# Refining a nanobody against a head decoration protein

The target is a head decoration protein from Pseudomonadota, possibly a single domain of it. Its binding site combines hydrophobic strand residues with loops bearing glycines, alanines and polar side chains.

Target sequence: MYAQIKTEGTYTPDALFAGETDDVVAKKIVVLGGGGVLARGAVLGKITASGKLVLSVSAANDGSEVPYAILADDDVDASGADVEAMAYFNGPFNAAALTFGDGHTAASTFDALRDKGIFLV

Starting nanobody: QVQLVETGGGLVQPGGSLRLSCTASGFTVGISIMTWYRQAPGKQRELVAVIYTDGDATNYTDSVRGRFTISRDNTKNMVYLQMNSLKPEDTAVYYCNVYANNSWGQGTQVTVSS

The two are predicted to dock like this:
Amino acid sequence: MYAQIKTEGTYTPDALFAGETDDVVAKKIVVLGGGGVLARGAVLGKITASGKLVLSVSAANDGSEVPYAILADDDVDASGADVEAMAYFNGPFNAAALTFGDGHTAASTFDALRDKGIFLV
Amino acid sequence: QVQLVETGGGLVQPGGSLRLSCTASGFTVGISIMTWYRQAPGKQRELVAVIYTDGDATNYTDSVRGRFTISRDNTKNMVYLQMNSLKPEDTAVYYCNVYANNSWGQGTQVTVSS
């Protein structure tokens, strides 16, 4: 099965994915307001106390320092209020298309994301 | 355009205190996740403190927990960092910012020296 996949009735994967997307799980999450605009492919962490997501920054100490999910929606404007958005919880991702918060890289986050079924290529 | 002006740095003896101030323009502090970072010579900028929009919860890097307090004054559109029990390892340029913003102010120098 090719990464560009089937011809009819199938979308060509965008630059974010690095392989088959048939088994990718996307779920609704809440992005905590006040962190600005996030792009598709942002690597999100979860604040343990609230369950709300922010861009994962390695120096955080609230749970969100651990990469958790990949933002599916583009131009998520969380500059004010909380925003509901879709995020991917597994799948094969093109590391070059991801947005990492301060202190994170594809290399430094690889194992934590792989433990969640998110594979960086 | 987001602009950030940090003030309140200076020379202080170990064990002393300073209060840093951050004046922000181009956005509203009261609805933003606000941060303090610091950068010592030859080191990468590191996150020091965060104040969240969710109930004004706060978080700190371990080396400053219990000594530093982040707060804000929404009526003045200002953020503060109260720094107590200062140590020589706290010597750095301190920057405030909004959580995801990539533009930085000049910072304010804090020097802890006997």

Residues are numbered sequentially along each chain, not by an antibody scheme. All structures and changes in binding here come from computation, not experiment. Each step makes one or two replacements in the template, the best nanobody so far.

## Step 1: Positions 31 and 33

We change isoleucine 31 to threonine and isoleucine 33 to asparagine, both in CDR1. Ile31 only grazes the target's Gly34, Ser79 and Gly80. Ile33 packs against target Leu32, Gly33 and Gly34, and forms a backbone-to-backbone hydrogen bond with Gly34.

The pair is predicted to weaken binding greatly, and no reliable pose emerges. Asparagine may suit the nonpolar patch poorly, but this step cannot separate the two replacements.

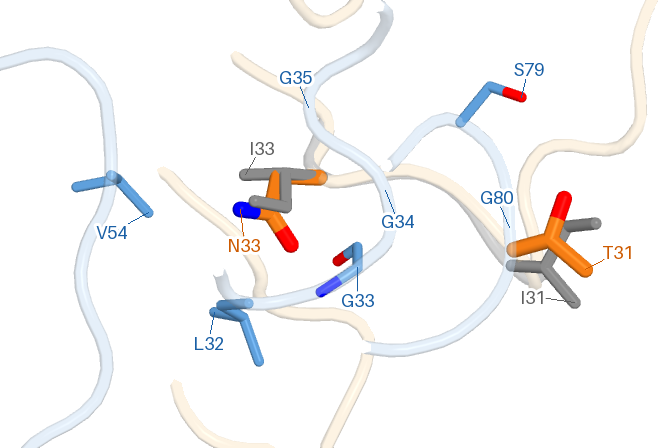
Thr31 and Asn33 laid onto the template's pose near target Leu32, Gly33 and Gly34, with old side chains gray, new ones orange and target residues blue. Only one of the repeated predictions is pictured each time, with dashes for its possible hydrogen bonds; the discussion ignores those that don't recur across predictions.

## Step 2: Position 100

In CDR3 we change alanine 100 to phenylalanine. The alanine makes only glancing contact with target Gly35.

This variant scores below the template, and its placement is uncertain. A large ring may not fit so close to the target's backbone.

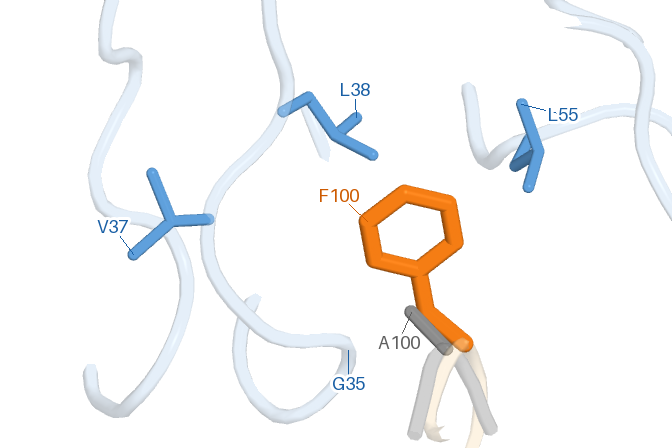
Alanine 100 to phenylalanine, with target Gly35, Val37, Leu38 and Leu55.

## Step 3: Position 32

Next comes serine 32 to threonine, at a CDR1 position that brushes target Gly34.

The replacement is predicted to be neutral, so the template stays. Threonine makes the same faint contact, and its extra methyl group apparently adds little.

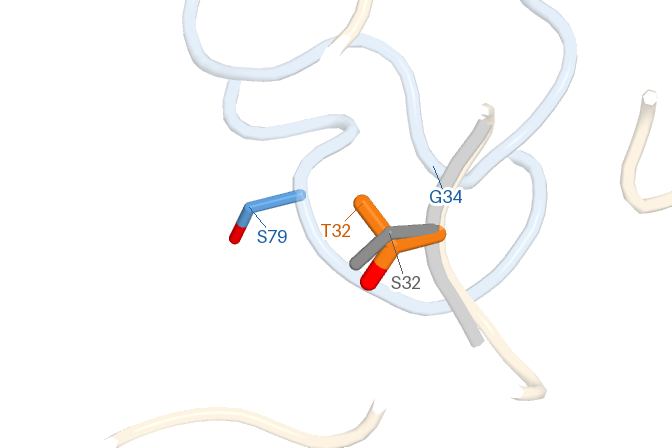
Serine 32 to threonine, with target Gly34 and Ser79.

## Step 4: Position 59

We change asparagine 59 to lysine in CDR2. The asparagine rests against target Asn61 and hydrogen-bonds to its backbone.

Lysine is predicted to destabilize the complex severely, leaving no dependable pose. Although target Asp62 is nearby, a long, charged side chain probably cannot reproduce the compact amide's fit.

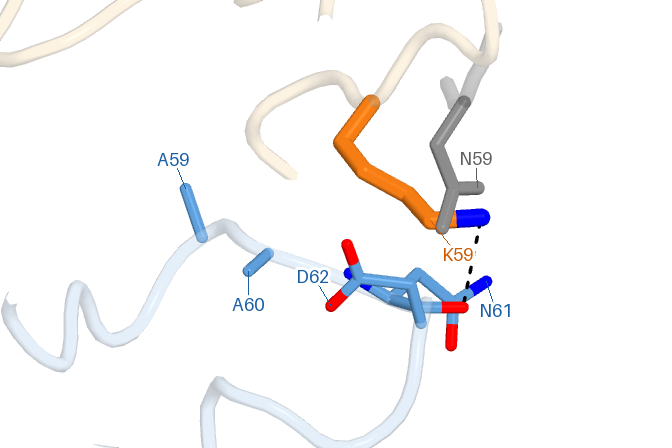
Asparagine 59 to lysine, with target Ala59, Ala60, Asn61 and Asp62.

## Step 5: Positions 53 and 99

This step combines threonine 53 to alanine in CDR2 with tyrosine 99 to glutamate in CDR3. Thr53 hydrogen-bonds to the backbone of target Gly33. Tyr99 lies against target Val54, Leu55 and Val57 and bonds to the Leu55 backbone.

The combination is expected to hurt badly, and the nanobody cannot be placed with confidence. Losing a hydroxyl or putting a charge against hydrophobic residues could each be responsible.

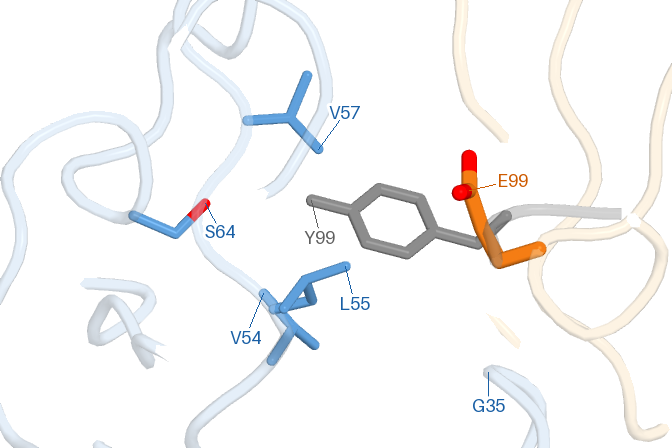
Tyrosine 99 to glutamate, laid onto the template's pose near target Val54, Leu55 and Val57.

## Step 6: Positions 33 and 99

Here tyrosine 99 to glutamate is paired with isoleucine 33 to leucine. The original residues cover the target's Val54–Val57 and Leu32–Gly34 patches, respectively.

The result scores far below the template, without a trustworthy pose. Glutamate, shared with step 5, is a natural suspect, although leucine's different branching could also matter.

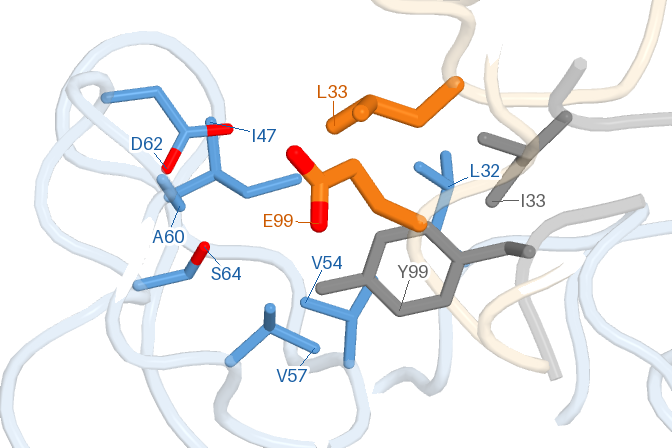
Glu99 and Leu33, with target Leu32, Ile47, Val54 and Val57.

## Step 7: Position 31

We make isoleucine 31 to threonine on its own. The isoleucine skims target Gly34, Ser79 and Gly80.

This is predicted to strengthen binding, and the Thr31 variant becomes the template. Threonine keeps those light contacts and also brushes target Gly33, while the nanobody's Asn59 stops packing on target Asn61. The contacts do not explain the gain, though a small polar residue may suit this rim position. In hindsight, Asn33 was the likely problem in step 1.

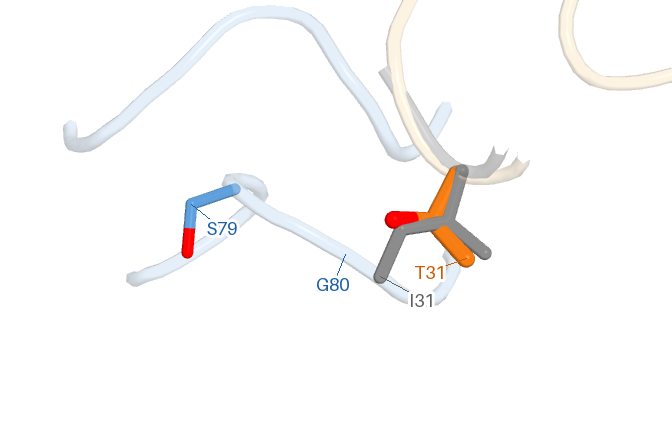
Isoleucine 31 to threonine, with target Ser79 and Gly80.

## Step 8: Position 99

Now we change tyrosine 99 to leucine. In this template, the tyrosine packs on target Val54 and Val57 and bonds to the Leu55 backbone.

Leucine is predicted to be very harmful, and no convincing pose is found. Hydrophobicity alone seems insufficient: leucine lacks both a broad ring and a side-chain hydrogen-bond donor.

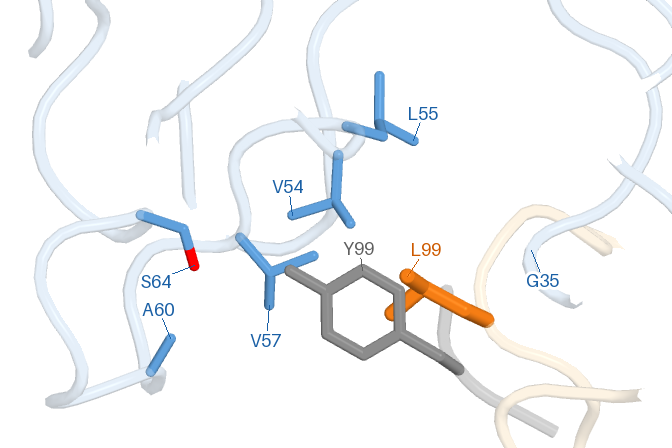
Tyrosine 99 to leucine, with target Val54, Leu55, Val57 and Ala60.

## Step 9: Positions 99 and 100

We combine tyrosine 99 to tryptophan with alanine 100 to threonine. Tyr99 has the contacts just described, while Ala100 lightly touches target Leu55 and Val57.

Together they are predicted to stabilize the complex, and both join the template. Trp99 retains the valine contacts and the Leu55 hydrogen bond, and extends to target Ala60. Thr100 bonds to the backbone of target Gly35 and packs on Leu55, while the nanobody's Ile33 loses its packing on target Gly33. The wider ring and the added hydroxyl are both plausible contributors, but neither is tested alone.

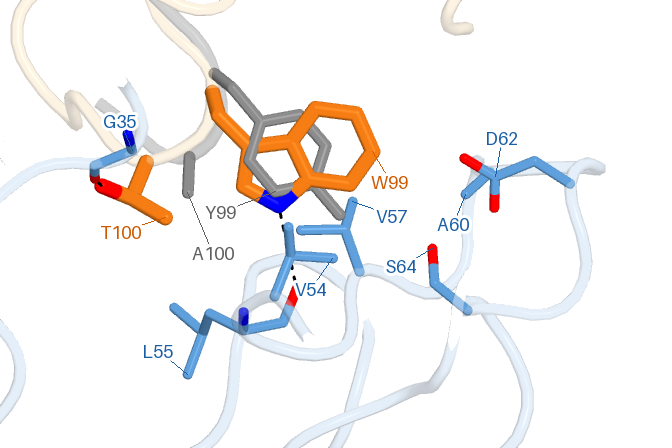
Trp99 and Thr100, with target Gly35, Val54, Leu55, Val57 and Ala60.

## Step 10: Position 54

In CDR2 we change aspartate 54 to asparagine. The aspartate forms a salt bridge with target Lys52 and packs against target Leu32.

Predicted binding weakens sharply. Asn54 holds no lasting contact, and its neighbors suffer too: Tyr52 stops packing on target Leu32 and Ile47, and Thr53 on target Gly33. Since the two side chains are similar in shape, the negative charge probably anchors this loop.

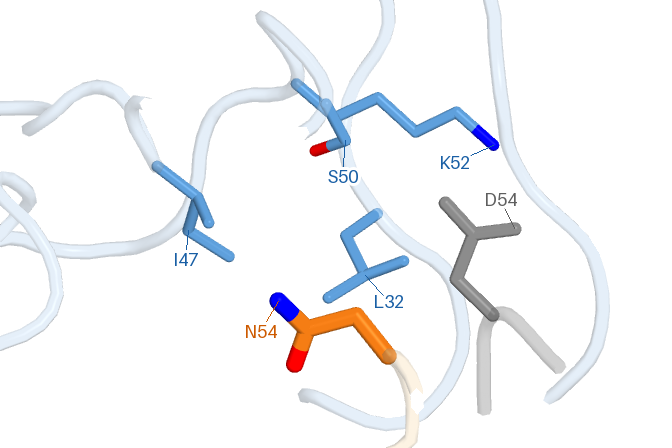
Aspartate 54 to asparagine, with target Leu32, Ile47, Ser50 and Lys52.

## Step 11: Position 59

The next replacement is asparagine 59 to serine. The asparagine currently hydrogen-bonds to target Asn61.

Serine is expected to hurt considerably. It does bond to the Asn61 backbone, but the nanobody's Trp99 loses its packing on target Ala60. The shorter side chain may shift how this target loop sits, though such modest changes hardly explain so large a drop.

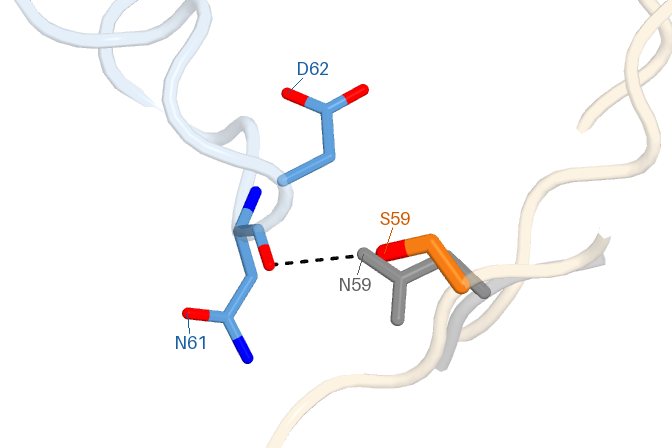
Asparagine 59 to serine, with target Asn61 and Asp62.

## Step 12: Position 53

We change threonine 53 to serine. In this template, the threonine both packs on target Gly33 and bonds to its backbone.

The variant scores below the template. Serine preserves the hydrogen bond but not the packing, suggesting that threonine's methyl group fills useful space against the glycine.

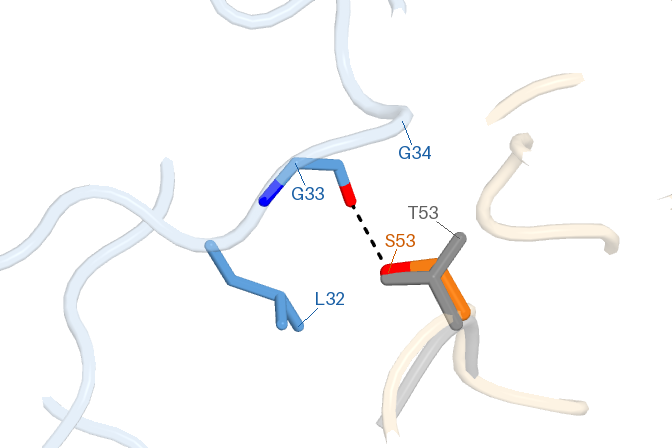
Threonine 53 to serine, with target Leu32, Gly33 and Gly34.

## Step 13: Positions 33 and 59

This step joins isoleucine 33 to serine with asparagine 59 to glutamine. Ile33 packs on target Leu32 and Gly34 and bonds to the Gly34 backbone, while Asn59 bonds to target Asn61.

The pair is predicted to destabilize the complex, and the nanobody adopts a different pose. Ser33 just grazes target Val121, and Gln59 packs on target Ala107 and Phe110, bonding to the Ala107 backbone. These new contacts likely reflect loss of the original fit, which either replacement could cause.

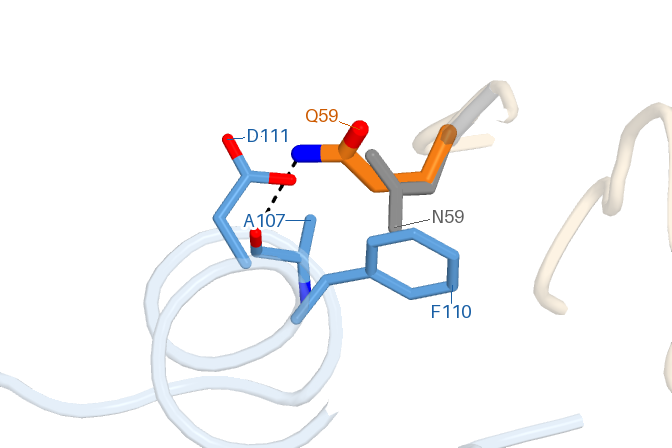
Asparagine 59 to glutamine, with the template laid onto the variant's pose near target Ala107, Phe110 and Asp111.

## Step 14: Position 53

We make threonine 53 to alanine by itself, at the residue that packs on and hydrogen-bonds to target Gly33.

Alanine is predicted to be highly harmful. It only brushes target Gly33 and Gly34, and the nanobody's Asp54 stops packing on target Leu32. The order of threonine, then serine, then alanine suggests that the hydroxyl and methyl both contribute.

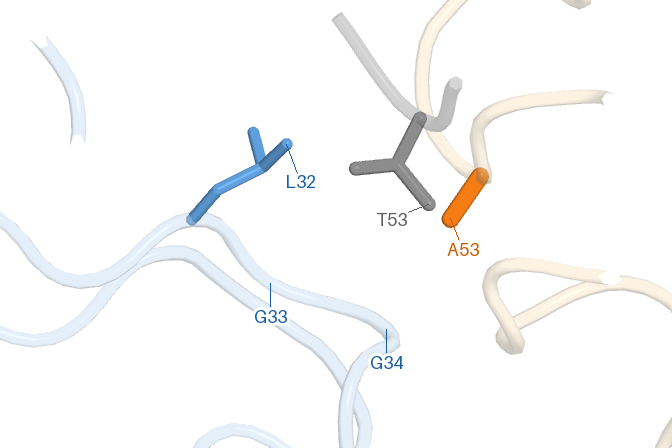
Threonine 53 to alanine, with target Leu32, Gly33 and Gly34.

## Step 15: Position 32

We repeat serine 32 to threonine, now alongside Thr31, Trp99 and Thr100. The serine still only skims target Gly34.

This time the variant scores far above the template and takes its place. Thr32 touches Gly34 as lightly as before, and the differences lie elsewhere. Framework Tyr37 gains packing on target Ala59, and CDR3 Asn101 packs on and hydrogen-bonds to target Asp102, while Thr100 gives up its Gly35 bond and Leu55 packing. The effect seems indirect, perhaps through loop shape. As step 3 shows by contrast, a replacement's value can depend on the surrounding sequence.

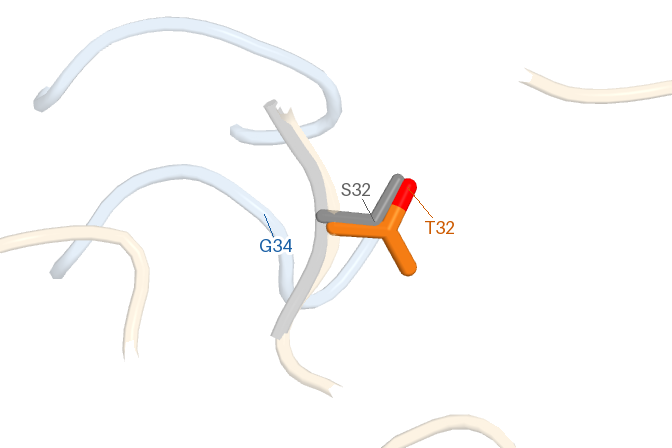
Serine 32 to threonine, with target Gly34.

## Step 16: Positions 33 and 101

We combine isoleucine 33 to phenylalanine with asparagine 101 to histidine. Ile33 sits against target Leu32 and Gly34, and Asn101 packs on and bonds to target Asp102.

The pair is predicted to weaken binding drastically, with no credible pose. Either ring could crowd its site, so the cause remains open.

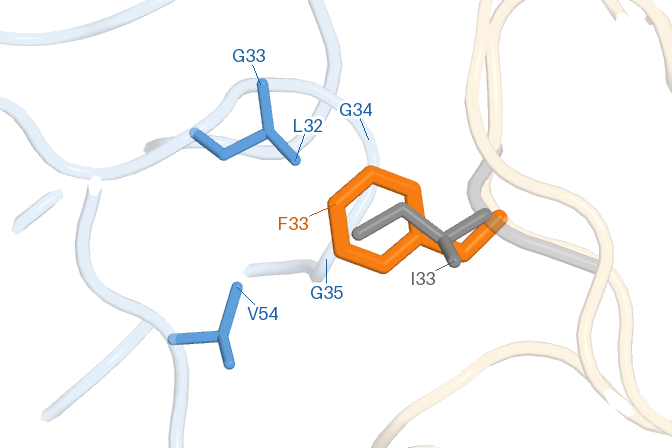
Isoleucine 33 to phenylalanine, with target Leu32, Gly33, Gly34, Gly35 and Val54.

## What the predictions favor

The best design is the template from step 15, carrying Thr31, Thr32, Trp99 and Thr100. It scores far above the starting nanobody, and its interface is modelled with confidence.

Final nanobody: QVQLVETGGGLVQPGGSLRLSCTASGFTVGTTIMTWYRQAPGKQRELVAVIYTDGDATNYTDSVRGRFTISRDNTKNMVYLQMNSLKPEDTAVYYCNVWTNNSWGQGTQVTVSS

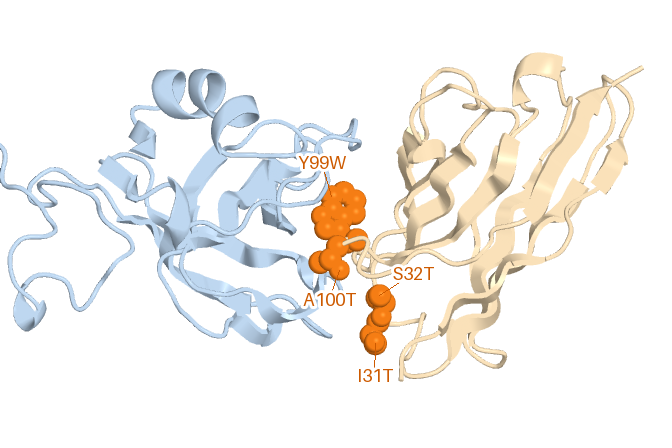
The final complex, with the target pale blue, the nanobody pale orange and the replaced side chains as orange spheres.

Against the target's Leu32–Gly34 stretch, the predictions favor compact, branched side chains: Ile33 for packing, and Thr53 for both packing and a hydrogen bond. Every variant altering Ile33 scores lower, though each carries a second replacement. Nearby, Asp54 supplies a negative charge for target Lys52, and Tyr52 covers target Leu32 and Ile47 while bonding to target Asp62.

The target's Val54, Val57 and Ala60 appear to suit a large aromatic residue at position 99 that can also bond to the Leu55 backbone. The amides of Asn59 and Asn101 meet target Asn61 and Asp102, respectively, and framework Tyr37 and Leu47 rest on target Ala59. At the rim, threonine is favored at position 31 and, in the right context, at 32.

The predictions argue against neutralizing Asp54, trimming Thr53, putting lysine or serine at 59, removing the ring at 99, or placing a bulky phenylalanine at 100.